# A minibinder against a GNAT acetyltransferase domain

The target is an acetyltransferase (GNAT) domain protein from Bacillota, and the binder is a 66-residue miniprotein.

Target sequence: MELVVKHFSRLSAEELFEIYKLRVSVFVVEQKCPYQEVDDADCVAYHIWLKDEDGIKAYARVLPPGVTFSTASIGRVIAVKRHCGLGSKIVAAAIRVAETELHAEEITIEAQVHARSLYEKLGFRQTSEEFLEDGIPHMQMQRKQQLSDCAEND

Starting binder sequence: QEPYSRNSPRFQELRRLAQRDADRDGFTAEVEIDPETGEPFAILYRYDPGDPSNPVWKLKLLSDYQ

A model of the two together, with the target as the first chain:
Amino acid sequence: MELVVKHFSRLSAEELFEIYKLRVSVFVVEQKCPYQEVDDADCVAYHIWLKDEDGIKAYARVLPPGVTFSTASIGRVIAVKRHCGLGSKIVAAAIRVAETELHAEEITIEAQVHARSLYEKLGFRQTSEEFLEDGIPHMQMQRKQQLSDCAEND
Amino acid sequence: QEPYSRNSPRFQELRRLAQRDADRDGFTAEVEIDPETGEPFAILYRYDPGDPSNPVWKLKLLSDYQ
């Protein structure tokens, strides 16, 4: 299984097609939520995914500060197969991309409430009350760049 | 998910070995923890080509080493 990290400007037409096919199938078709899923934020994003010979298995979008939040953000999180830890793995990779490529000291997400535990294990904490987005409960969460639990000088 | 794995001798040994191998090839390396299990699951390698639109990343799953 291979990790791919590309800025929008480096995506091939085929890669963009596969990403949009996957995102629309999940966020519009499966969730029965008609909205403008493909948006202008894609053009300034890092797109990251895990793939094998059968295609994309997990995906996330990493946004620079000032696009949706004053901080960097992660969104569009997909794991094609549940119960394999792919969601946790792709978000862990997205955090590293945000910290390394965008120098993010803090990351903001809008998470579906059912995924709270996954994000809390990755160091996010809830920062808003719950709200409905197209009938699905959501909350804002934030993560500060983590130091070692032993407070090492690294 | 009780053990703190980033302070463990196993995590620190893996990080040291990964960085040694990355230094040989001009990469940086970070050991990634599976947040579900608390165990190391992958090494993320990165090379900075000087163009922020074209970072080079590699992931190596630790399950592939055994």

The site on the target combines helical residues, including R10, S88, K89, A92, A93, R96, V97, T100 and E101, with the strand residues L3, V5, Y46 and L50. Every structure and every effect on binding described here comes from computation, not experiment.

Each variant mutates the reference, meaning the best binder so far, and is compared with it. The first reference is the starting binder, which the modelling cannot place reliably on the target.

## The binder's loops and strands

N54R is evaluated for its effect on binding, and the prediction is unfavorable. The mutation puts a long, positive side chain in a binder loop. Neither version has a dependable placement, so contacts cannot explain the result, and the starting binder remains the reference.

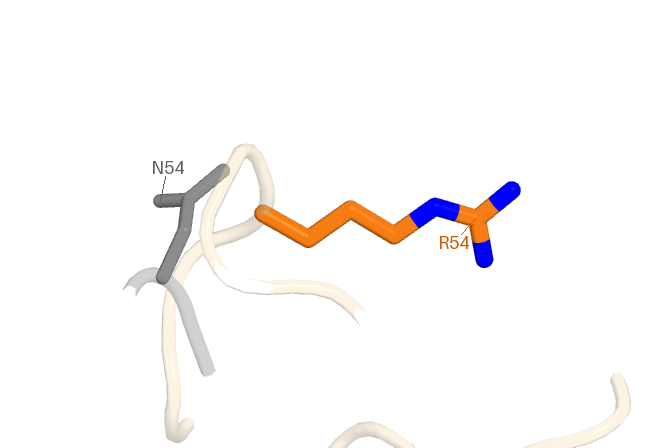
N54R, with the old binder laid onto the new pose and no target residue near enough to draw; close-ups show the old side chain in gray, the new one in orange and any target residues in blue. Only one of the repeated predictions is pictured each time, with dashes for its possible hydrogen bonds; the text goes by what most predictions agree on, which may be fewer bonds.

For Y4F with L61I, the predicted annotation is affinity-neutral. Both are conservative loop mutations, one removing a hydroxyl and the other moving a branch point. The binding mode stays uncertain, and neither is kept.

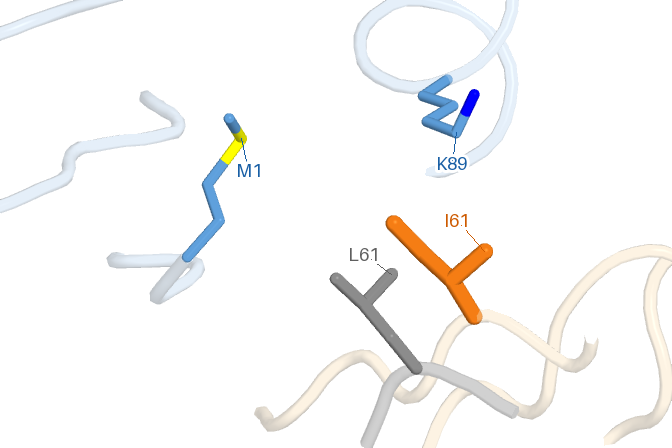
L61I, with target residues M1 and K89.

Carrying I43F and L61F, the binder is predicted to bind far better than the reference. It now takes up a defined pose. F43, on the second strand, lies against the target's L3, A92 and A93, while F61, in a loop, rests on target K89. Alanines leave room for a broad ring, and the hydrocarbon stem of lysine offers a nonpolar surface. Both fits are plausible sources of the gain, but the credit cannot be divided. This variant becomes the reference.

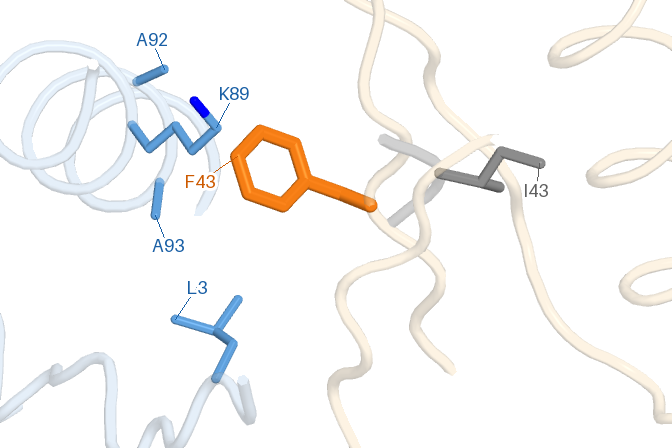
I43F, with target residues L3, K89, A92 and A93.

W57Q is assessed next, and the computed call is strongly unfavorable. On the binder's third strand, W57 covers the target's L3, V5, R96 and V97 and forms a hydrogen bond with its E101. With glutamine, the binder no longer has a reliable pose. Glutamine can donate a hydrogen bond but lacks the wide nonpolar face of an indole, which suggests that covering this patch helps anchor the complex. W57 stays.

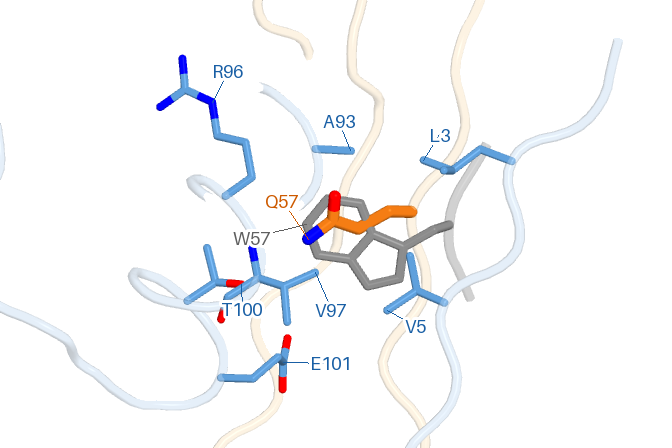
W57Q, with target residues including L3, V5, R96, V97 and E101.

L59V is annotated as affinity-reducing in the prediction. L59, further along the same strand, only grazes the target's L3 and L50. Valine sits more firmly against L3 but no longer reaches L50. The shorter side chain may fill this space less well, although the contacts give no clear explanation. Leucine is retained.

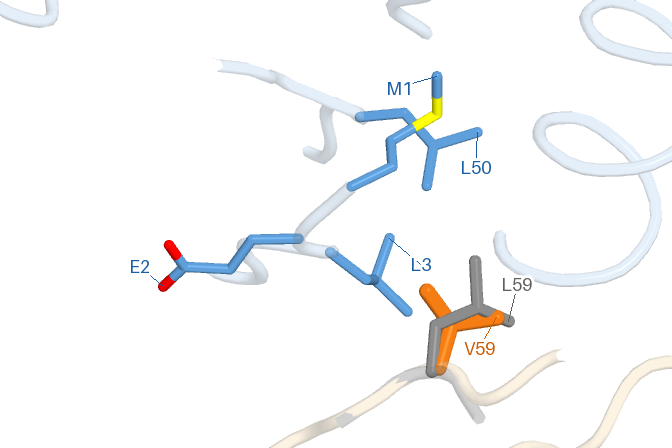
L59V, with target residues M1, E2, L3 and L50.

## The loop beside target S88 and the binder's helix

With E36Y, the binder is expected to bind less well than the reference. E36, in a binder loop, touches the target's G85, S88 and L118, with hydrogen bonds to the S88 side chain and to the backbone of G85 and S88. Tyrosine still lies against G85 and S88 but gives up those bonds and the L118 contact. The bond from binder W57 to target E101 also disappears. A bulky ring seems a poor substitute for a compact hydrogen-bonding group here, and it is not adopted.

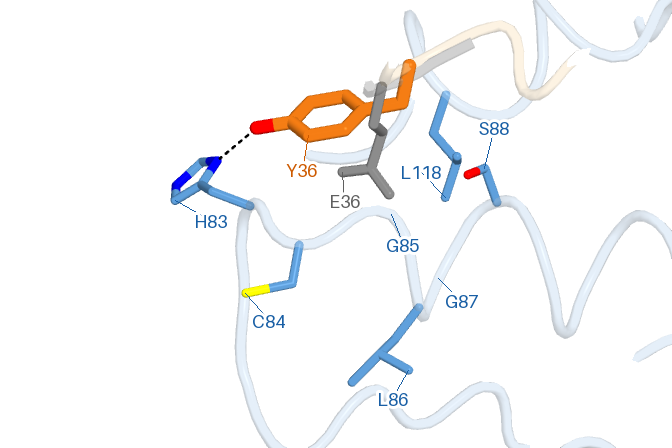
E36Y, with target residues including G85, S88 and L118.

D21E is evaluated, and its predicted effect on binding is favorable. Position 21 lies in the binder's helix and has no lasting contact with the target as either residue. Elsewhere, binder E39 gains a salt bridge to target K89. Glutamate generally suits helices better than aspartate, so the benefit may come indirectly through the fold. D21E joins the reference.

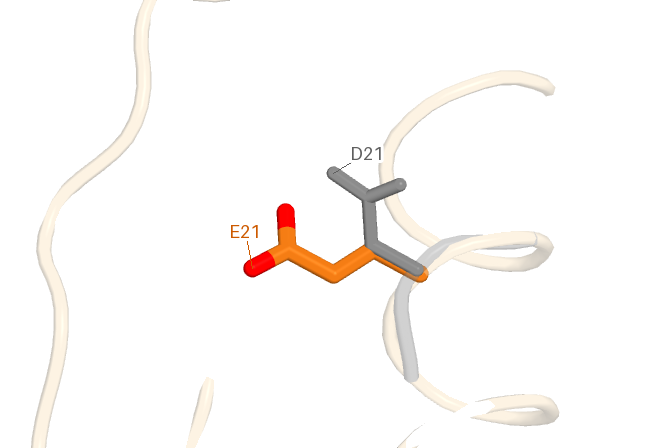
D21E, with no target residue near enough to draw.

The computed annotation for T37H is strongly affinity-reducing. T37, in the binder loop, rests against target C84, whereas histidine forms a hydrogen bond to the backbone of target H83. Next door, binder E36 loses its contact with G85 and its bonds to the side chain and backbone of S88. The larger residue probably displaces the loop, costing more than its new bond returns. T37 stays.

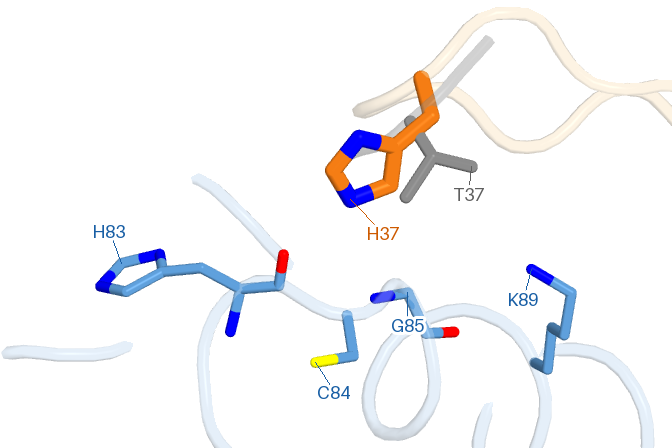
T37H, with target residues H83, C84, G85 and K89.

## The first strand, the N54 loop and the target's arginines

Carrying E30G, the binder is impaired in predicted binding. E30, on the first strand, lies along target R96 and forms a salt bridge with it. Glycine makes no persistent contact, and the bridge between binder E39 and target K89 is lost too. Removing a complementary charge is a likely cause, and glycine may also loosen the strand. The reference is unchanged.

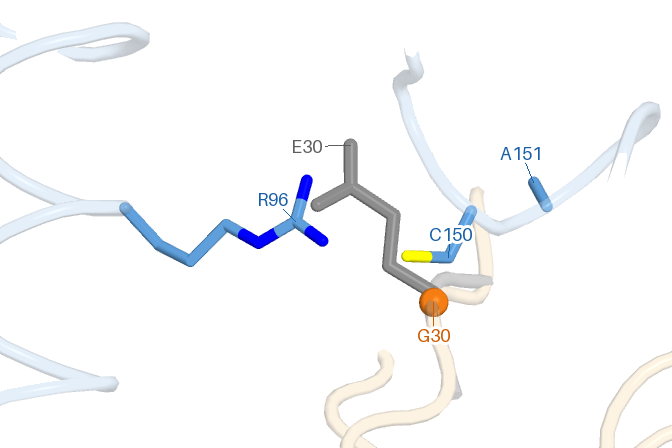
E30G, with target residues R96, C150 and A151.

E32G and N54R are evaluated together, and the prediction is strongly unfavorable. E32, also on the first strand, forms its own salt bridge with target R96, while glycine merely brushes target N153. Binder N54 lies against target R10, and arginine keeps that contact but brings two positive charges together. Binder L59 gains contact with target L3, and binder F41 loses contact with target A92. The missing bridge and the repulsion could each contribute. N54R alone was also unfavorable, but in a binder without a defined pose, so the shares remain unknown. Both mutations are discarded.

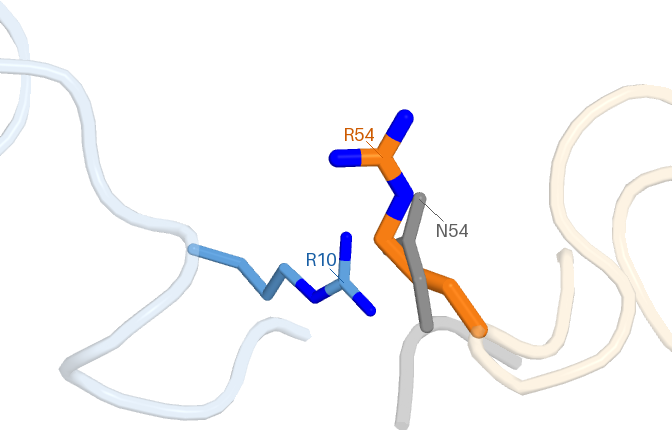
N54R, with target residue R10.

## The helix, the S88 loop and the third strand

R15K is annotated as affinity-neutral by the calculation. In the binder's helix, R15 has no regular partner on the target, and lysine only skims target E152. Binder E36 loses its contact with target G85 and its bond to the S88 backbone, at no evident cost. A swap that preserves charge appears tolerable at this peripheral position, and the reference keeps R15.

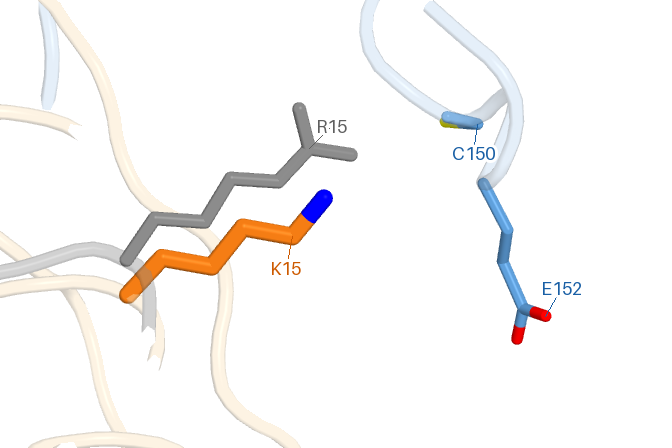
R15K, with target residues C150 and E152.

With E36T, predicted binding is essentially unchanged from the reference. Threonine touches the target's H83 and G85 and preserves the hydrogen bond to the S88 side chain, while giving up the backbone bond and the L118 contact. Set beside E36Y, this suggests that hydrogen bonding and modest size matter more here than negative charge. E36 remains in the reference.

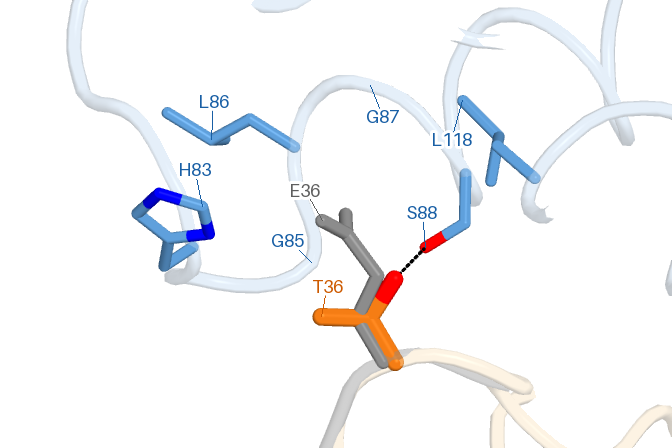
E36T, with target residues including H83, G85, S88 and L118.

W57V is evaluated, and the computed call is unfavorable. Valine keeps contact with the target's L3 and V5 but not with R96, V97 or E101. The interface rearranges: binder Y47 meets target T100 and E101, and the backbone of binder P52 bonds to target Y46. Meanwhile, the E32–R96 and E39–K89 salt bridges from binder to target break, and binder E30 loses its close fit against R96. Valine retains a pose where glutamine did not, consistent with a need for nonpolar surface, but it seems too small to span the patch. Tryptophan is kept.

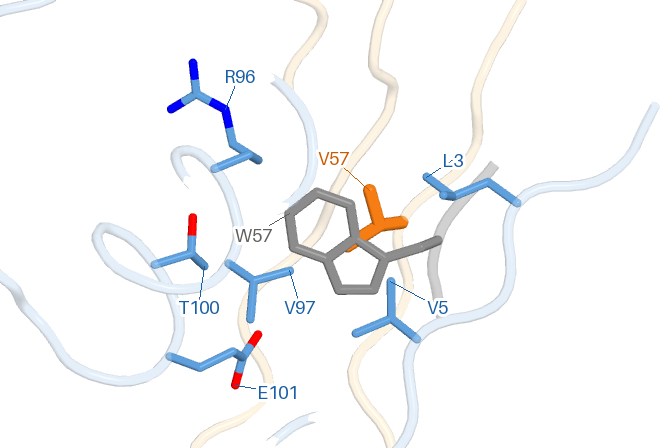
W57V, with target residues L3, V5, R96, V97, T100 and E101.

## The second strand and the N-terminal loop

For F41M, the predicted annotation is affinity-enhancing. F41, on the binder's second strand, presses against the target's K89 and A92, which methionine touches only lightly. Elsewhere, binder Y47 gains contact and a hydrogen bond with target E101, and binder W57 reaches target T100. The binder's E30, P35 and E36 lose close contact with the target's R96, S88 and G85, respectively. A flexible side chain may let the binder settle toward T100 and E101, so that less contact locally gives a better fit overall. F41M enters the reference.

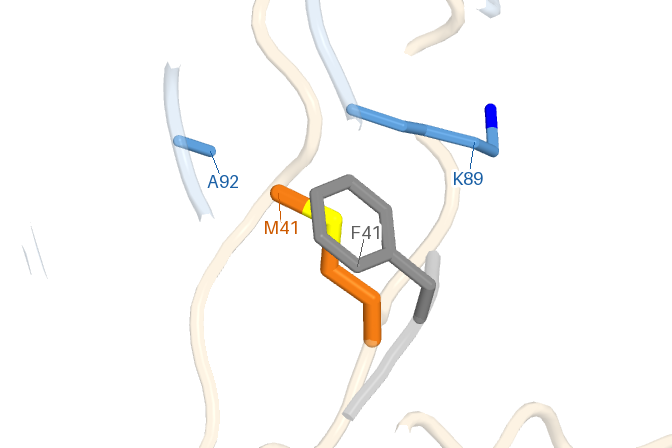
F41M, with target residues K89 and A92.

Carrying M41Y, the binder is predicted to bind more weakly than the reference. Tyrosine leans on target K89, and the binder's P35 and E36 regain contacts around target S88 and G85. However, binder Y47 lets go of target E101, and binder W57 leaves target T100. This near reversal of the previous shift supports the idea that a rigid ring at 41 holds the binder in a less favorable position. M41 stays.

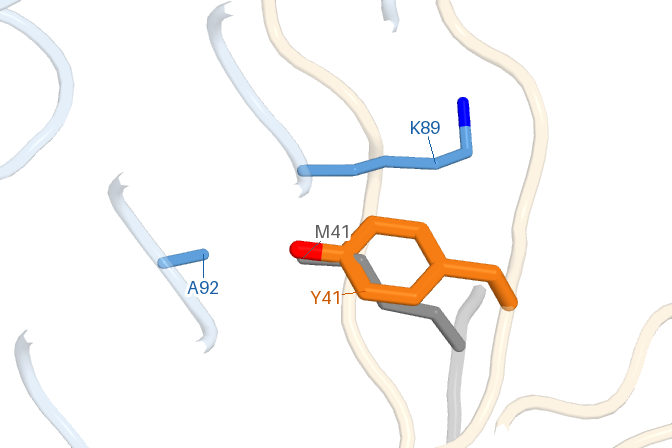
M41Y, with target residues K89 and A92.

S5D is assessed, and the predicted effect is neutral. Neither serine nor aspartate in this N-terminal binder loop engages the target consistently, so the added charge presumably has no partner. It is not carried forward.

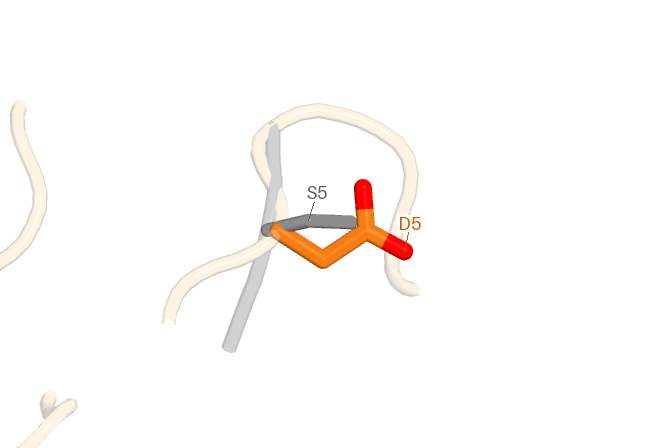
S5D, with no target residue near enough to draw.

M41F with R46Q receives a computed annotation of affinity-reducing. Both positions lie on the binder's second strand. Phenylalanine restores close contact with the target's K89 and A92, while position 46 has no stable target contact before or after. The binder's P35, P52 backbone and P55 gain interactions with the target's S88, Y46 and V5, respectively, but the hydrogen bond from binder Y47 to target E101 is lost again. This fits the other results with a ring at 41, though a contribution from R46Q cannot be excluded. Neither mutation is kept.

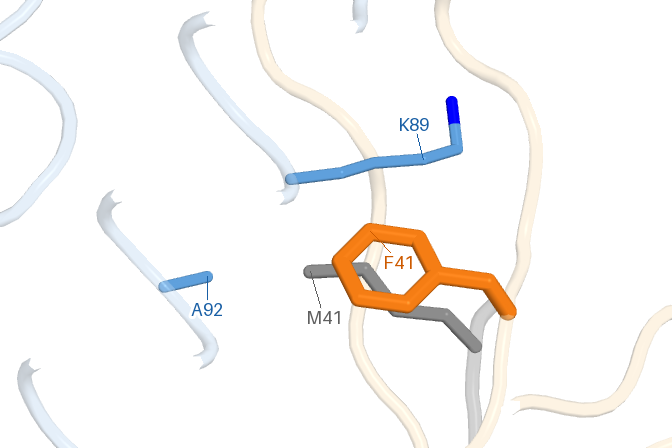
M41F, with target residues K89 and A92.

## The complex as a whole

The best design carries D21E, F41M, I43F and L61F. It has a confidently modelled interface and is predicted to bind far better than the starting binder.

Final binder sequence: QEPYSRNSPRFQELRRLAQREADRDGFTAEVEIDPETGEPMAFLYRYDPGDPSNPVWKLKFLSDYQ

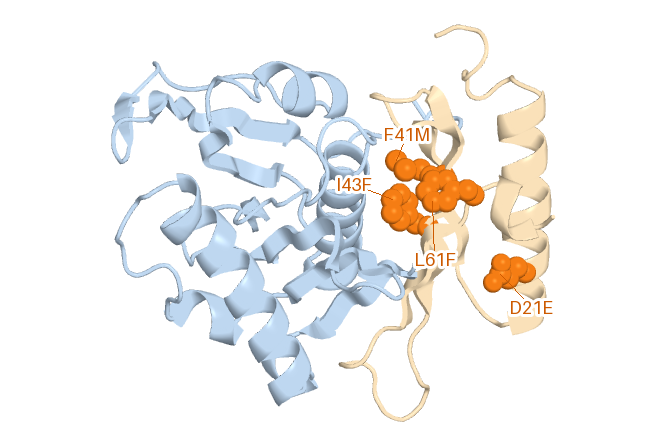
The final complex, with the target in pale blue, the binder in pale orange and the side chains that differ from the start as orange spheres.

The predictions favor an aromatic center on the binder. W57 spans the target's L3, V5, R96, V97 and T100 and bonds to E101, and neither glutamine nor valine replaces it. F43 covers the target's L3, A92, A93 and R96, and F61 rests on K89, though these two are supported only as a pair. Leucine is preferred to valine at 59. At 41, flexible methionine is favored over a ring, apparently because it lets binder Y47 bond to target E101.

Around this center, the modelled interface meets the target's positive charges with acids: binder E30 and E32 with R96, D34 and E39 with K89, E36 with K121, and D51 with R10. Of these, only E30 and E36 are mutated singly, and E36 can give way to a small, polar threonine. Away from the interface, glutamate is preferred to aspartate at helix position 21. The predictions disfavor bulky rings at binder positions 36 and 37, glycine in place of the acids facing target R96, and arginine at 54 beside target R10.